Scientist: The target is a lipoprotein from Haloarchaeobius, possibly a single domain of it: MERRQVLSAACGTLPLAGCLLGSDFAVEGAETTVTEHRCIDGAETEGSVRFDGRDAVVVTGDLLLHTRCDAVNVNVFTSNAERERGKAVVEVMPVRPRGTTTSCEHCDDQPVCTYETRVTFSDRVTGVDLLHGLPDGESTDVAVEHRE

The starting design is a 69-residue minibinder: QEKEKYEFYFDYNNGNLYPYDLDDEEIEYLRSRFRSLKKKPFEPGSRFYLNGRNFEIESSSDALILKEV

This is the structural model for those sequences.
């Protein structure tokens, strides 16, 4: 902060206020439901975000898979600046199941699933960027939502 | 049983992350994010939620250290 003014004006006796401002914006949970599996020629990945009350978001979309047996994983990341503003990046990605062999129904086209994920936070969420992982290992932006 | 703190060694020469208690999916995710978002995702204080657990980044001069929070 300002050297002199911070000592005299802002920081009188408010160290607890700084601690409160440093309180956590953390993910408390993420729950995914896969509602449909399809095999689609020319499938496109897409998604949407909506806020669910003060401290949750619901993300939904179509996720391109490696195989029809892929699991869906959700990862959430917050930088320092994002955490202070109640913002997060949510990435939904296909993951091959762990195991030696899995019998998977063949898909000649693009395997895709429809999912819904609810993410809950410990404090008010103000924005989410939704990314989808792709079968090739890259990620793509599919939705961004903000509120005041 | 106390999994509050994890040490990760990031080898800048080969881009490998050497985790002590993450599965392959978590490692692959971090590696991808680190490669594409090097500065932002790995600032001290940044956080990940992976497989039901929250981690906060602490960094050292030549290693990336995660602490479960």
């Amino acid at each position: 902060m300002e050297r002199r003014q911070v000592l005299s004006a802002a920081c009188g006796t408010l160290p607890l206020a700084g601690c409160l401002l440093g309180s956590d914006f953390a993910v408390e949970g993420a729950e995914t439901t896969v509602t449909e599996h399809r095999c689609i020629d020319g499938a496109e990945t897409e998604g949407s975000v909506r806020f669910d009350g003060r401290d949750a978001v619901v993300v939904t979309g179509d996720l391109l898979l490696h195989t029809r047996c892929d699991a869906v994983n959700v990862n959430v990341f917050t930088s320092n600046a994002e955490r202070e503003r109640g913002k997060a990046v949510v990435e939904v990605m296909p993951v091959r199941p762990r195991g030696t062999t899995t019998s998977c129904e063949h898909c000649d086209d693009q395997p895709v699933c429809t999912y819904e994920t609810r993410v809950t936070f410990s404090d008010r969420v103000t924005g989410v960027d939704l990314l989808h992982g792709l079968p090739d290992g890259e990620s793509t932006d599919v939705a961004v939502e903000h509120r005041e | 049983q106390e999994k509050e703190k994890y040490e990760f060694y990031f080898d800048y020469n080969n881009g490998n992350l050497y985790p002590y208690d993450l599965d392959d999916e978590e490692i692959e995710y971090l590696r991808s994010r680190f490669r594409s978002l090097k500065k932002k995702p790995f600032e001290p204080g940044s956080r990940f939620y992976l497989n039901g657990r929250n981690f906060e980044i602490e960094s050292s001069s030549d290693a990336l250290i995660l602490k479960e929070v």

How does it sit?

Colleague: The structures and outcomes here are all computed, and none is measured. The binder's third strand pairs with a target strand, with backbone hydrogen bonds from Arg47 to the target's Thr78 and from Tyr49 to its Val76. The preceding loop reaches the target's Asn80 and Arg83, while the binder's helix rests against target residues Asn75, Met93 and Val95.

Scientist: What's the likely effect of E43K, R47K and Y49L together?

Colleague: Likely a large loss in binding. No reliable pose emerges, so there are no new contacts to compare. Leucine would lack the ring and hydroxyl that Tyr49 sets against the target's Val27, Gly29, Ala30 and Val76, but any of the three mutations could be responsible.

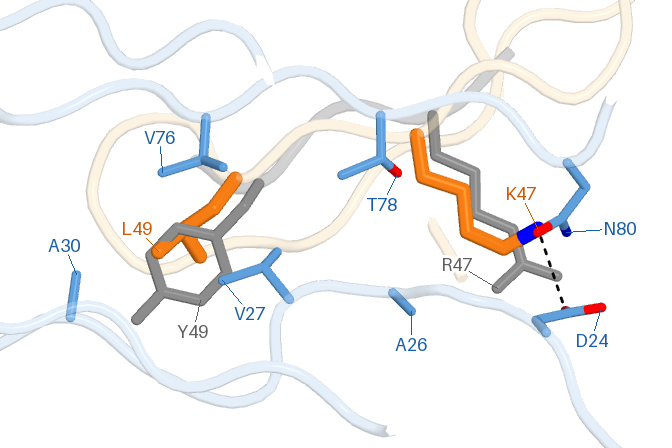
R47K and Y49L near the target's Val27, Ala30, Val76 and Thr78, with old side chains gray, new ones orange and target residues blue. In every panel, a dashed line is a polar contact in that particular model; a bond that most other predictions lack is treated as absent in the text.

Scientist: If we introduced P44K, should we expect the binder to improve?

Colleague: No, expect no meaningful change. This loop position bonds to the target's Asn80 through its backbone, which lysine does as well as proline.

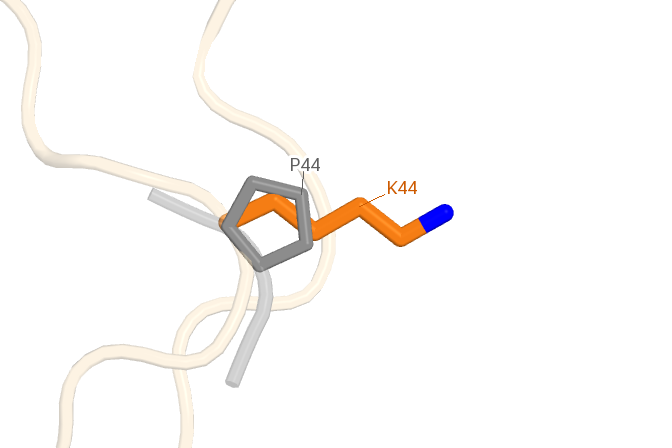
P44K, with no target residue near enough to be drawn.

Scientist: Is this binder improved by F48A?

Colleague: It appears so, in the prediction. Alanine still meets the target's Phe77 from the third strand, and the binder shifts, giving up some helix packing while its Lys39 gains a salt bridge to the target's Glu138. Removing the ring may permit a better seating. This becomes the parent sequence.

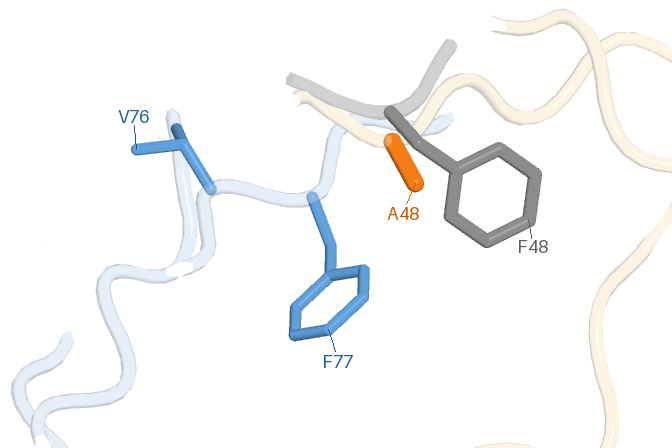
F48A beside the target's Val76 and Phe77.

Scientist: Do Y9L, E25D and N51L leave the binding affinity intact?

Colleague: Yes, predicted affinity is intact. Position 9 stays clear of the target, and Leu51 only grazes the target's Asn73. On the helix, Asp25 preserves the negative charge and the salt bridge to the target's Arg98, adding a bond to its Gly99 backbone. With no net gain, the parent sequence stays.

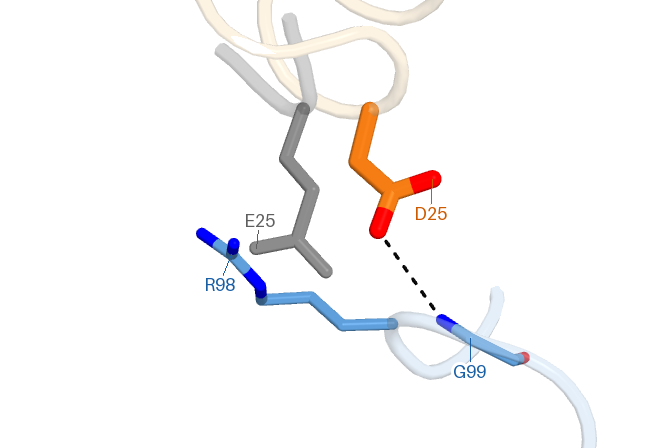
E25D near the target's Arg98 and Gly99, with the old binder overlaid on the new pose.

Scientist: What's the likely effect of K40R?

Colleague: Likely no real change. This loop residue trades a salt bridge with the target's Glu91 for packing against its Phe77, and the two may roughly cancel.

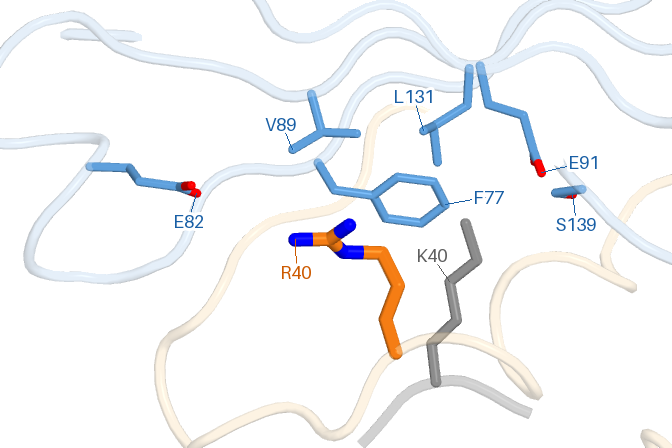
K40R among the target's Phe77, Glu82, Val89 and Glu91.

Scientist: If we introduced S46D, R47F and Y49F, should we expect an improvement?

Colleague: No, expect a decline. Both phenylalanines maintain the strand pairing, and Phe47 removes a positive charge from beside the target's Arg83. But the pose moves, and although Asp46 bonds to the target's Asn80, the binder's Pro44 loses its own bond there. The contacts don't single out a cause.

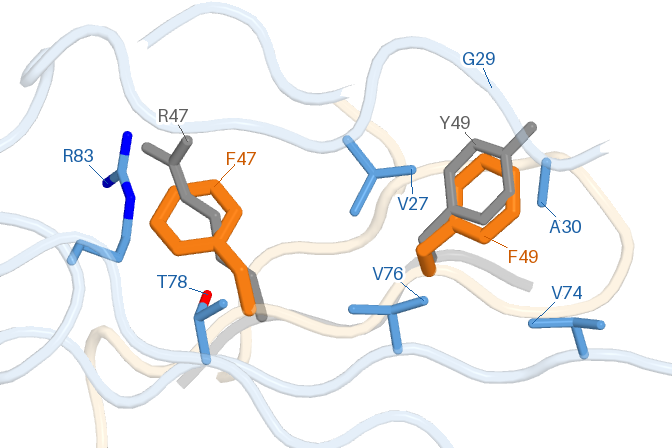
Y49F and R47F near the target's Val27, Val76, Thr78 and Arg83.

Scientist: Is the binder improved by Y29Q, A48W and Y49W?

Colleague: It appears not; the prediction hardly moves. Gln29 keeps the helix against the target's Val95 and Arg98, Trp48 sits on its Phe77, and Trp49 extends to its Ala30 and Val74. Meanwhile the binder's Leu37 and Phe42 leave that Phe77. A large ring at 48 is thus tolerated, at least in this combination.

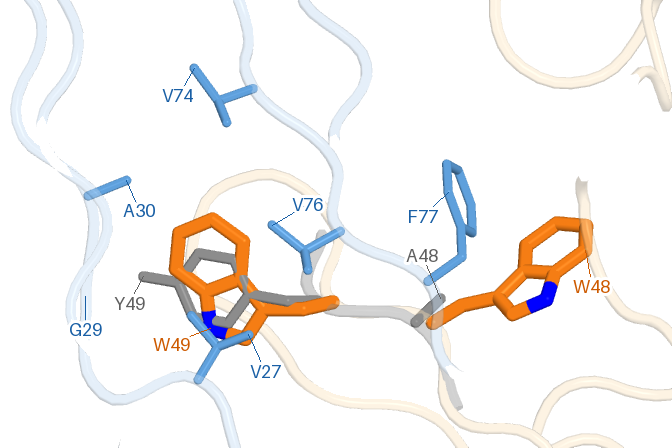
Y49W and A48W against the target's Val27, Ala30, Val74, Val76 and Phe77.

Scientist: Do R33A, S46I and N54Y leave the affinity intact?

Colleague: No, predicted affinity actually increases. On the fourth strand, Tyr54 keeps asparagine's bond to the target's Val27 backbone and adds packing on that residue. Ile46, like the serine, makes only glancing contact. Ala33 gives up arginine's contact with the target's Met93, and the binder resettles: on its helix, Ser32 bonds to the target's Asn75 and Arg35 pairs with the target's Glu91. All three mutations enter the parent sequence, though this variant cannot divide the credit.

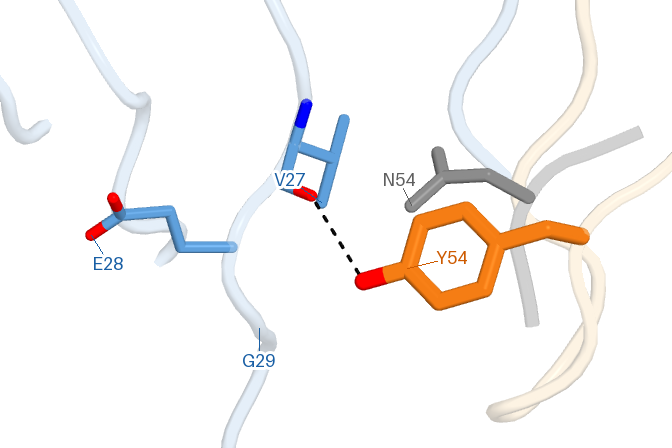
N54Y beside the target's Val27, Glu28 and Gly29.

Scientist: What's the likely effect of Y49F alone?

Colleague: Likely a loss in binding. The strand pairing survives, but the hydrogen bond to the target's Ala30 backbone goes, along with packing on its Ala30 and Val76. The hydroxyl probably anchors the ring in this pose. The tolerated tryptophan variant came from a parent sequence that lacked this bond anyway.

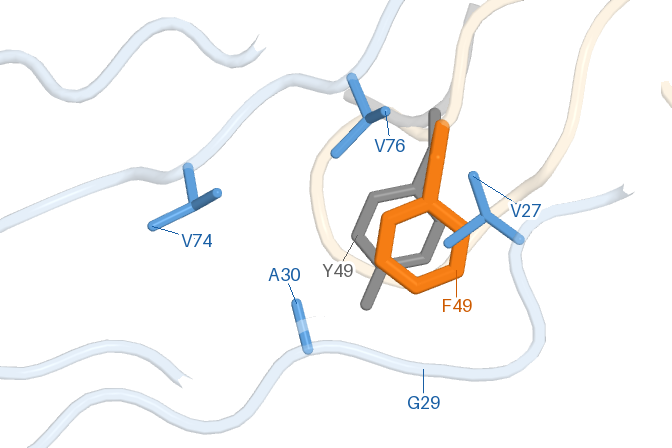
Y49F near the target's Val27, Gly29, Ala30 and Val76.

Scientist: If we introduced D23T, A33R and Y54N, should we expect an improvement?

Colleague: No, expect a steep decline. Thr23 merely brushes the target's Arg98, and Asn54 loses the packing on its Val27. Arg33 forms a salt bridge with the target's Glu91, but the pose shifts and the binder's Ser32 and Arg35 lose their contacts. A new salt bridge may be poor value if it displaces others.

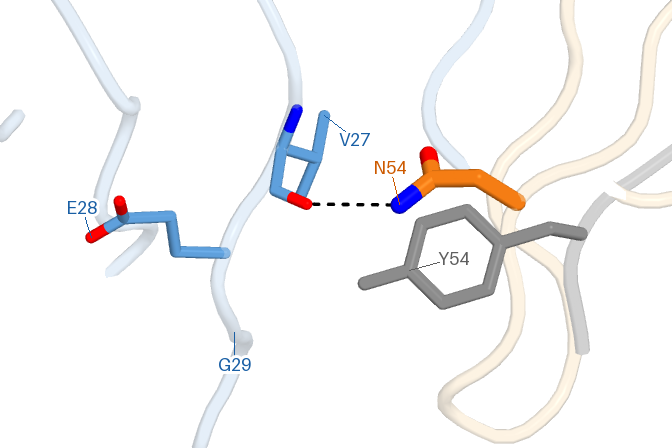
Y54N next to the target's Val27, Glu28 and Gly29.

Scientist: Is the binder improved by E25R, E43T and R47K?

Colleague: It appears not; predicted binding worsens sharply. Arg25 turns a salt bridge with the target's Arg98 into a meeting of like charges, and Thr43 loses the hydrogen bond to its Ser79. Lys47 gains bonds to the target's Asp24 and Asn80, but the binder's Pro44 loses its backbone pairing. The charge reversal is a plausible cause, though it isn't isolated.

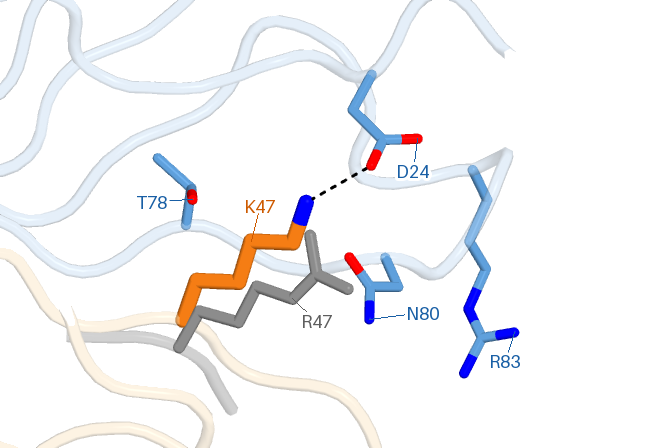
R47K among the target's Asp24, Thr78, Asn80 and Arg83.

Scientist: Do Y29M, S36F and F42Y leave the affinity intact?

Colleague: No, it actually rises in the prediction. Positions 29 and 42 make no lasting target contact before or after. On the helix, Ser36 touches only the target's Phe77, whereas Phe36 also covers its Val89, a hydrophobic patch suited to a ring. The binder's Ser32 gains a bond to the target's Glu91, and Arg35 reaches the target's Gly137 and Ser139, although Glu25 loses its salt bridge. Phe36 is the natural explanation, but the three come together, and all join the parent sequence.

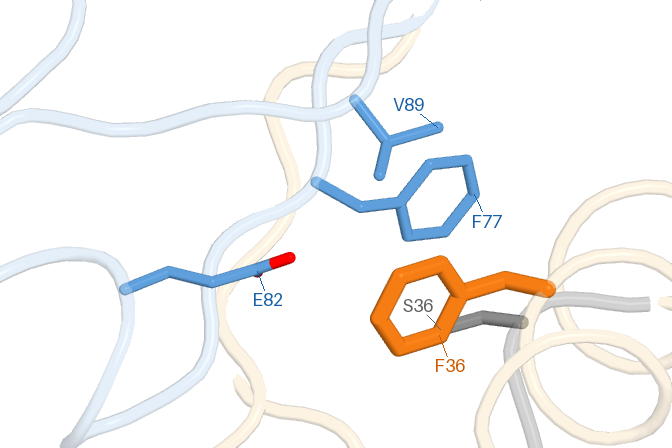
S36F near the target's Phe77, Glu82 and Val89.

Scientist: What's the likely effect of A33R by itself?

Colleague: Likely a large loss in binding. Alanine just grazes the target's Phe77, and arginine only brushes its Asn73 and Asn75. Yet the binder shifts, breaking Ser32's bonds to the target's Asn75 and Glu91, and Arg35's salt bridge. The long side chain seems to stop the helix from seating as before.

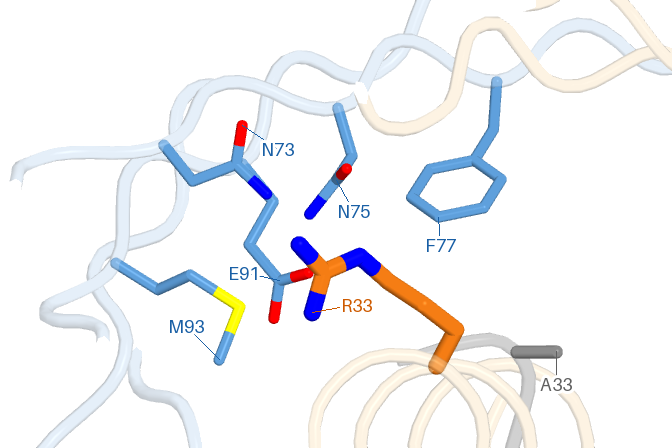
A33R near the target's Asn73, Asn75, Phe77, Glu91 and Met93.

Scientist: If we introduced P44K, Y49F and Y54N, should we expect an improvement?

Colleague: No, expect a decline. Lys44 keeps the backbone pairing with the target's Asn80. Phe49 loses the bond to the target's Ala30, and Asn54 loses both the packing on its Val27 and a bond to its Glu28 backbone. The missing tyrosines are the likelier cause.

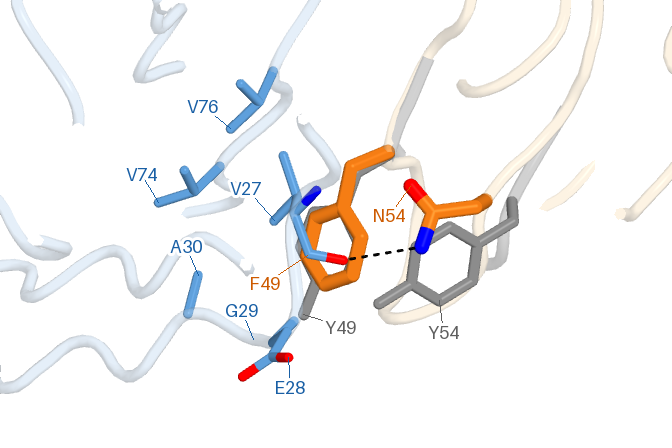
Y49F and Y54N by the target's Val27, Glu28, Ala30 and Val76.

Scientist: Is the binder improved by Y54N alone?

Colleague: It appears not; modelled binding worsens. Asparagine retains only the bond to the target's Val27 backbone, and some helix contacts from the binder's Ser32 and Arg35 disappear too. Tyrosine's ring and extra hydrogen bond probably steady the whole pose.

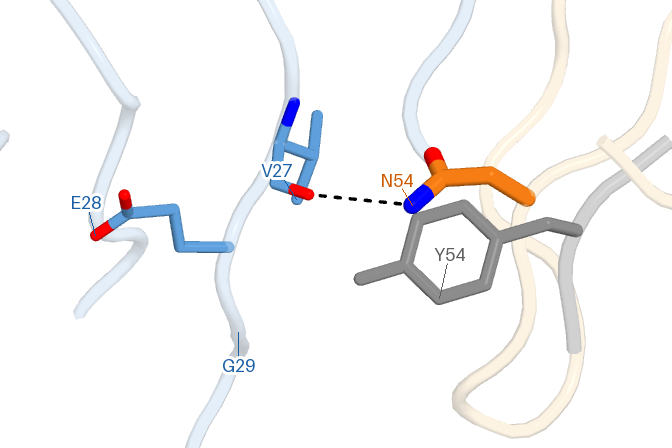
Y54N alongside the target's Val27, Glu28 and Gly29.

Scientist: Do A33R, Y49F and Y54N together leave the affinity intact?

Colleague: No, predicted affinity drops a long way. Arg33 finds no stable partner, the pose moves, and the helix loses its bonds to the target's Asn75 and Glu91. Phe49 and Asn54 again give up the bonds to the target's Ala30 and Glu28. Each mutation is also unfavorable alone.

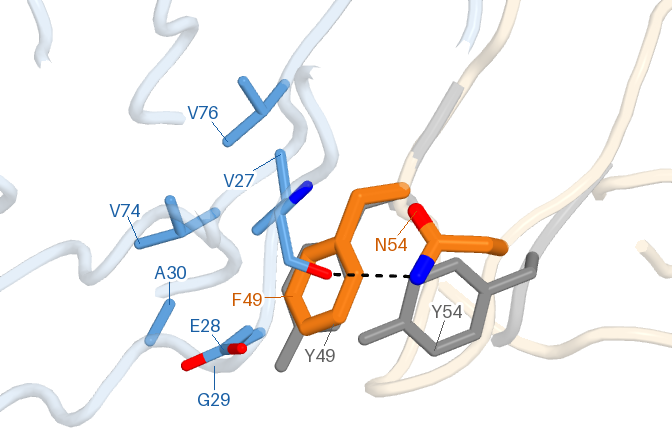
Y49F and Y54N near the target's Val27, Glu28, Gly29 and Ala30.

Scientist: What's the likely effect of A33I?

Colleague: Likely a loss in binding, though milder than with arginine. Isoleucine touches the target's Phe77 as lightly as alanine does, while the binder's Ile57 leaves that ring and Lys40 stops packing on the target's Glu82. Even uncharged bulk seems unwelcome here.

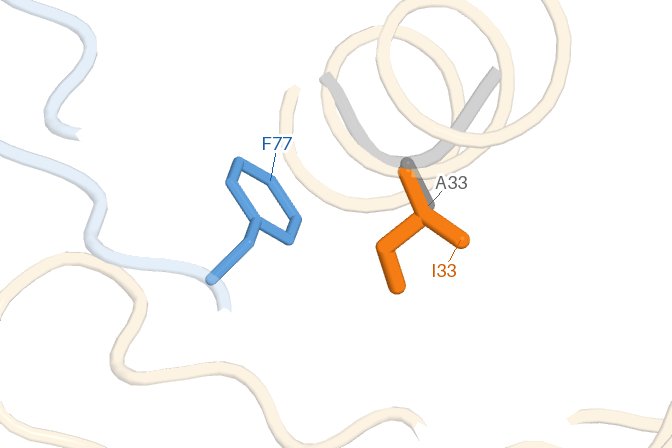
A33I beside the target's Phe77.

Scientist: Which design comes out best overall?

Colleague: The one carrying Y29M, R33A, S36F, F42Y, S46I, F48A and N54Y. It is predicted to bind far better than the start, with a confidently modelled interface.

Its sequence is: QEKEKYEFYFDYNNGNLYPYDLDDEEIEMLRSAFRFLKKKPYEPGIRAYLNGRYFEIESSSDALILKEV

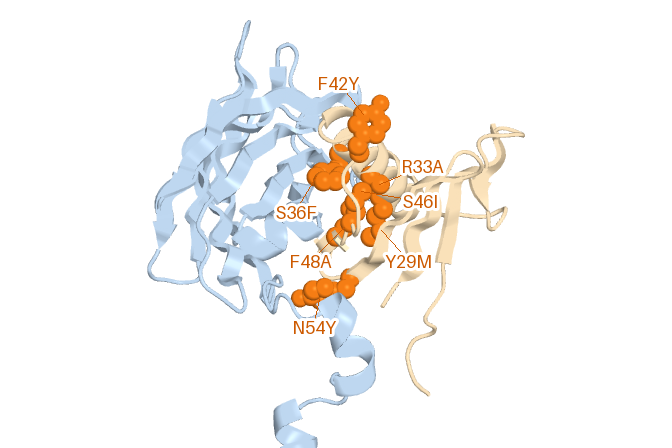
The final complex, with the target pale blue, the binder pale orange and side chains that differ from the start as orange spheres.

Scientist: What does this target want from a binder?

Colleague: The predictions favor a strand paired with the target's Val76 and Thr78 through binder positions 49 and 47. Tyrosines at 49 and 54 supply rings for the target's Val27 region and hydrogen bonds to its backbone. The target's Phe77 is covered by the binder's Phe36, Ala48, Leu50 and Ile57, with alanine preferred to phenylalanine at 48.

On the helix, they favor alanine at 33, which seems to let Ser32 and Arg35 reach the target's Asn75 and Glu91. The binder's Lys38, Lys39 and Lys40 supply positive charge for the target's Glu138, Asp129, Asp141 and Glu82, while position 44 works through its backbone and accepts proline or lysine. The predictions argue against phenylalanine at 49, asparagine at 54 and bulk at 33, especially arginine.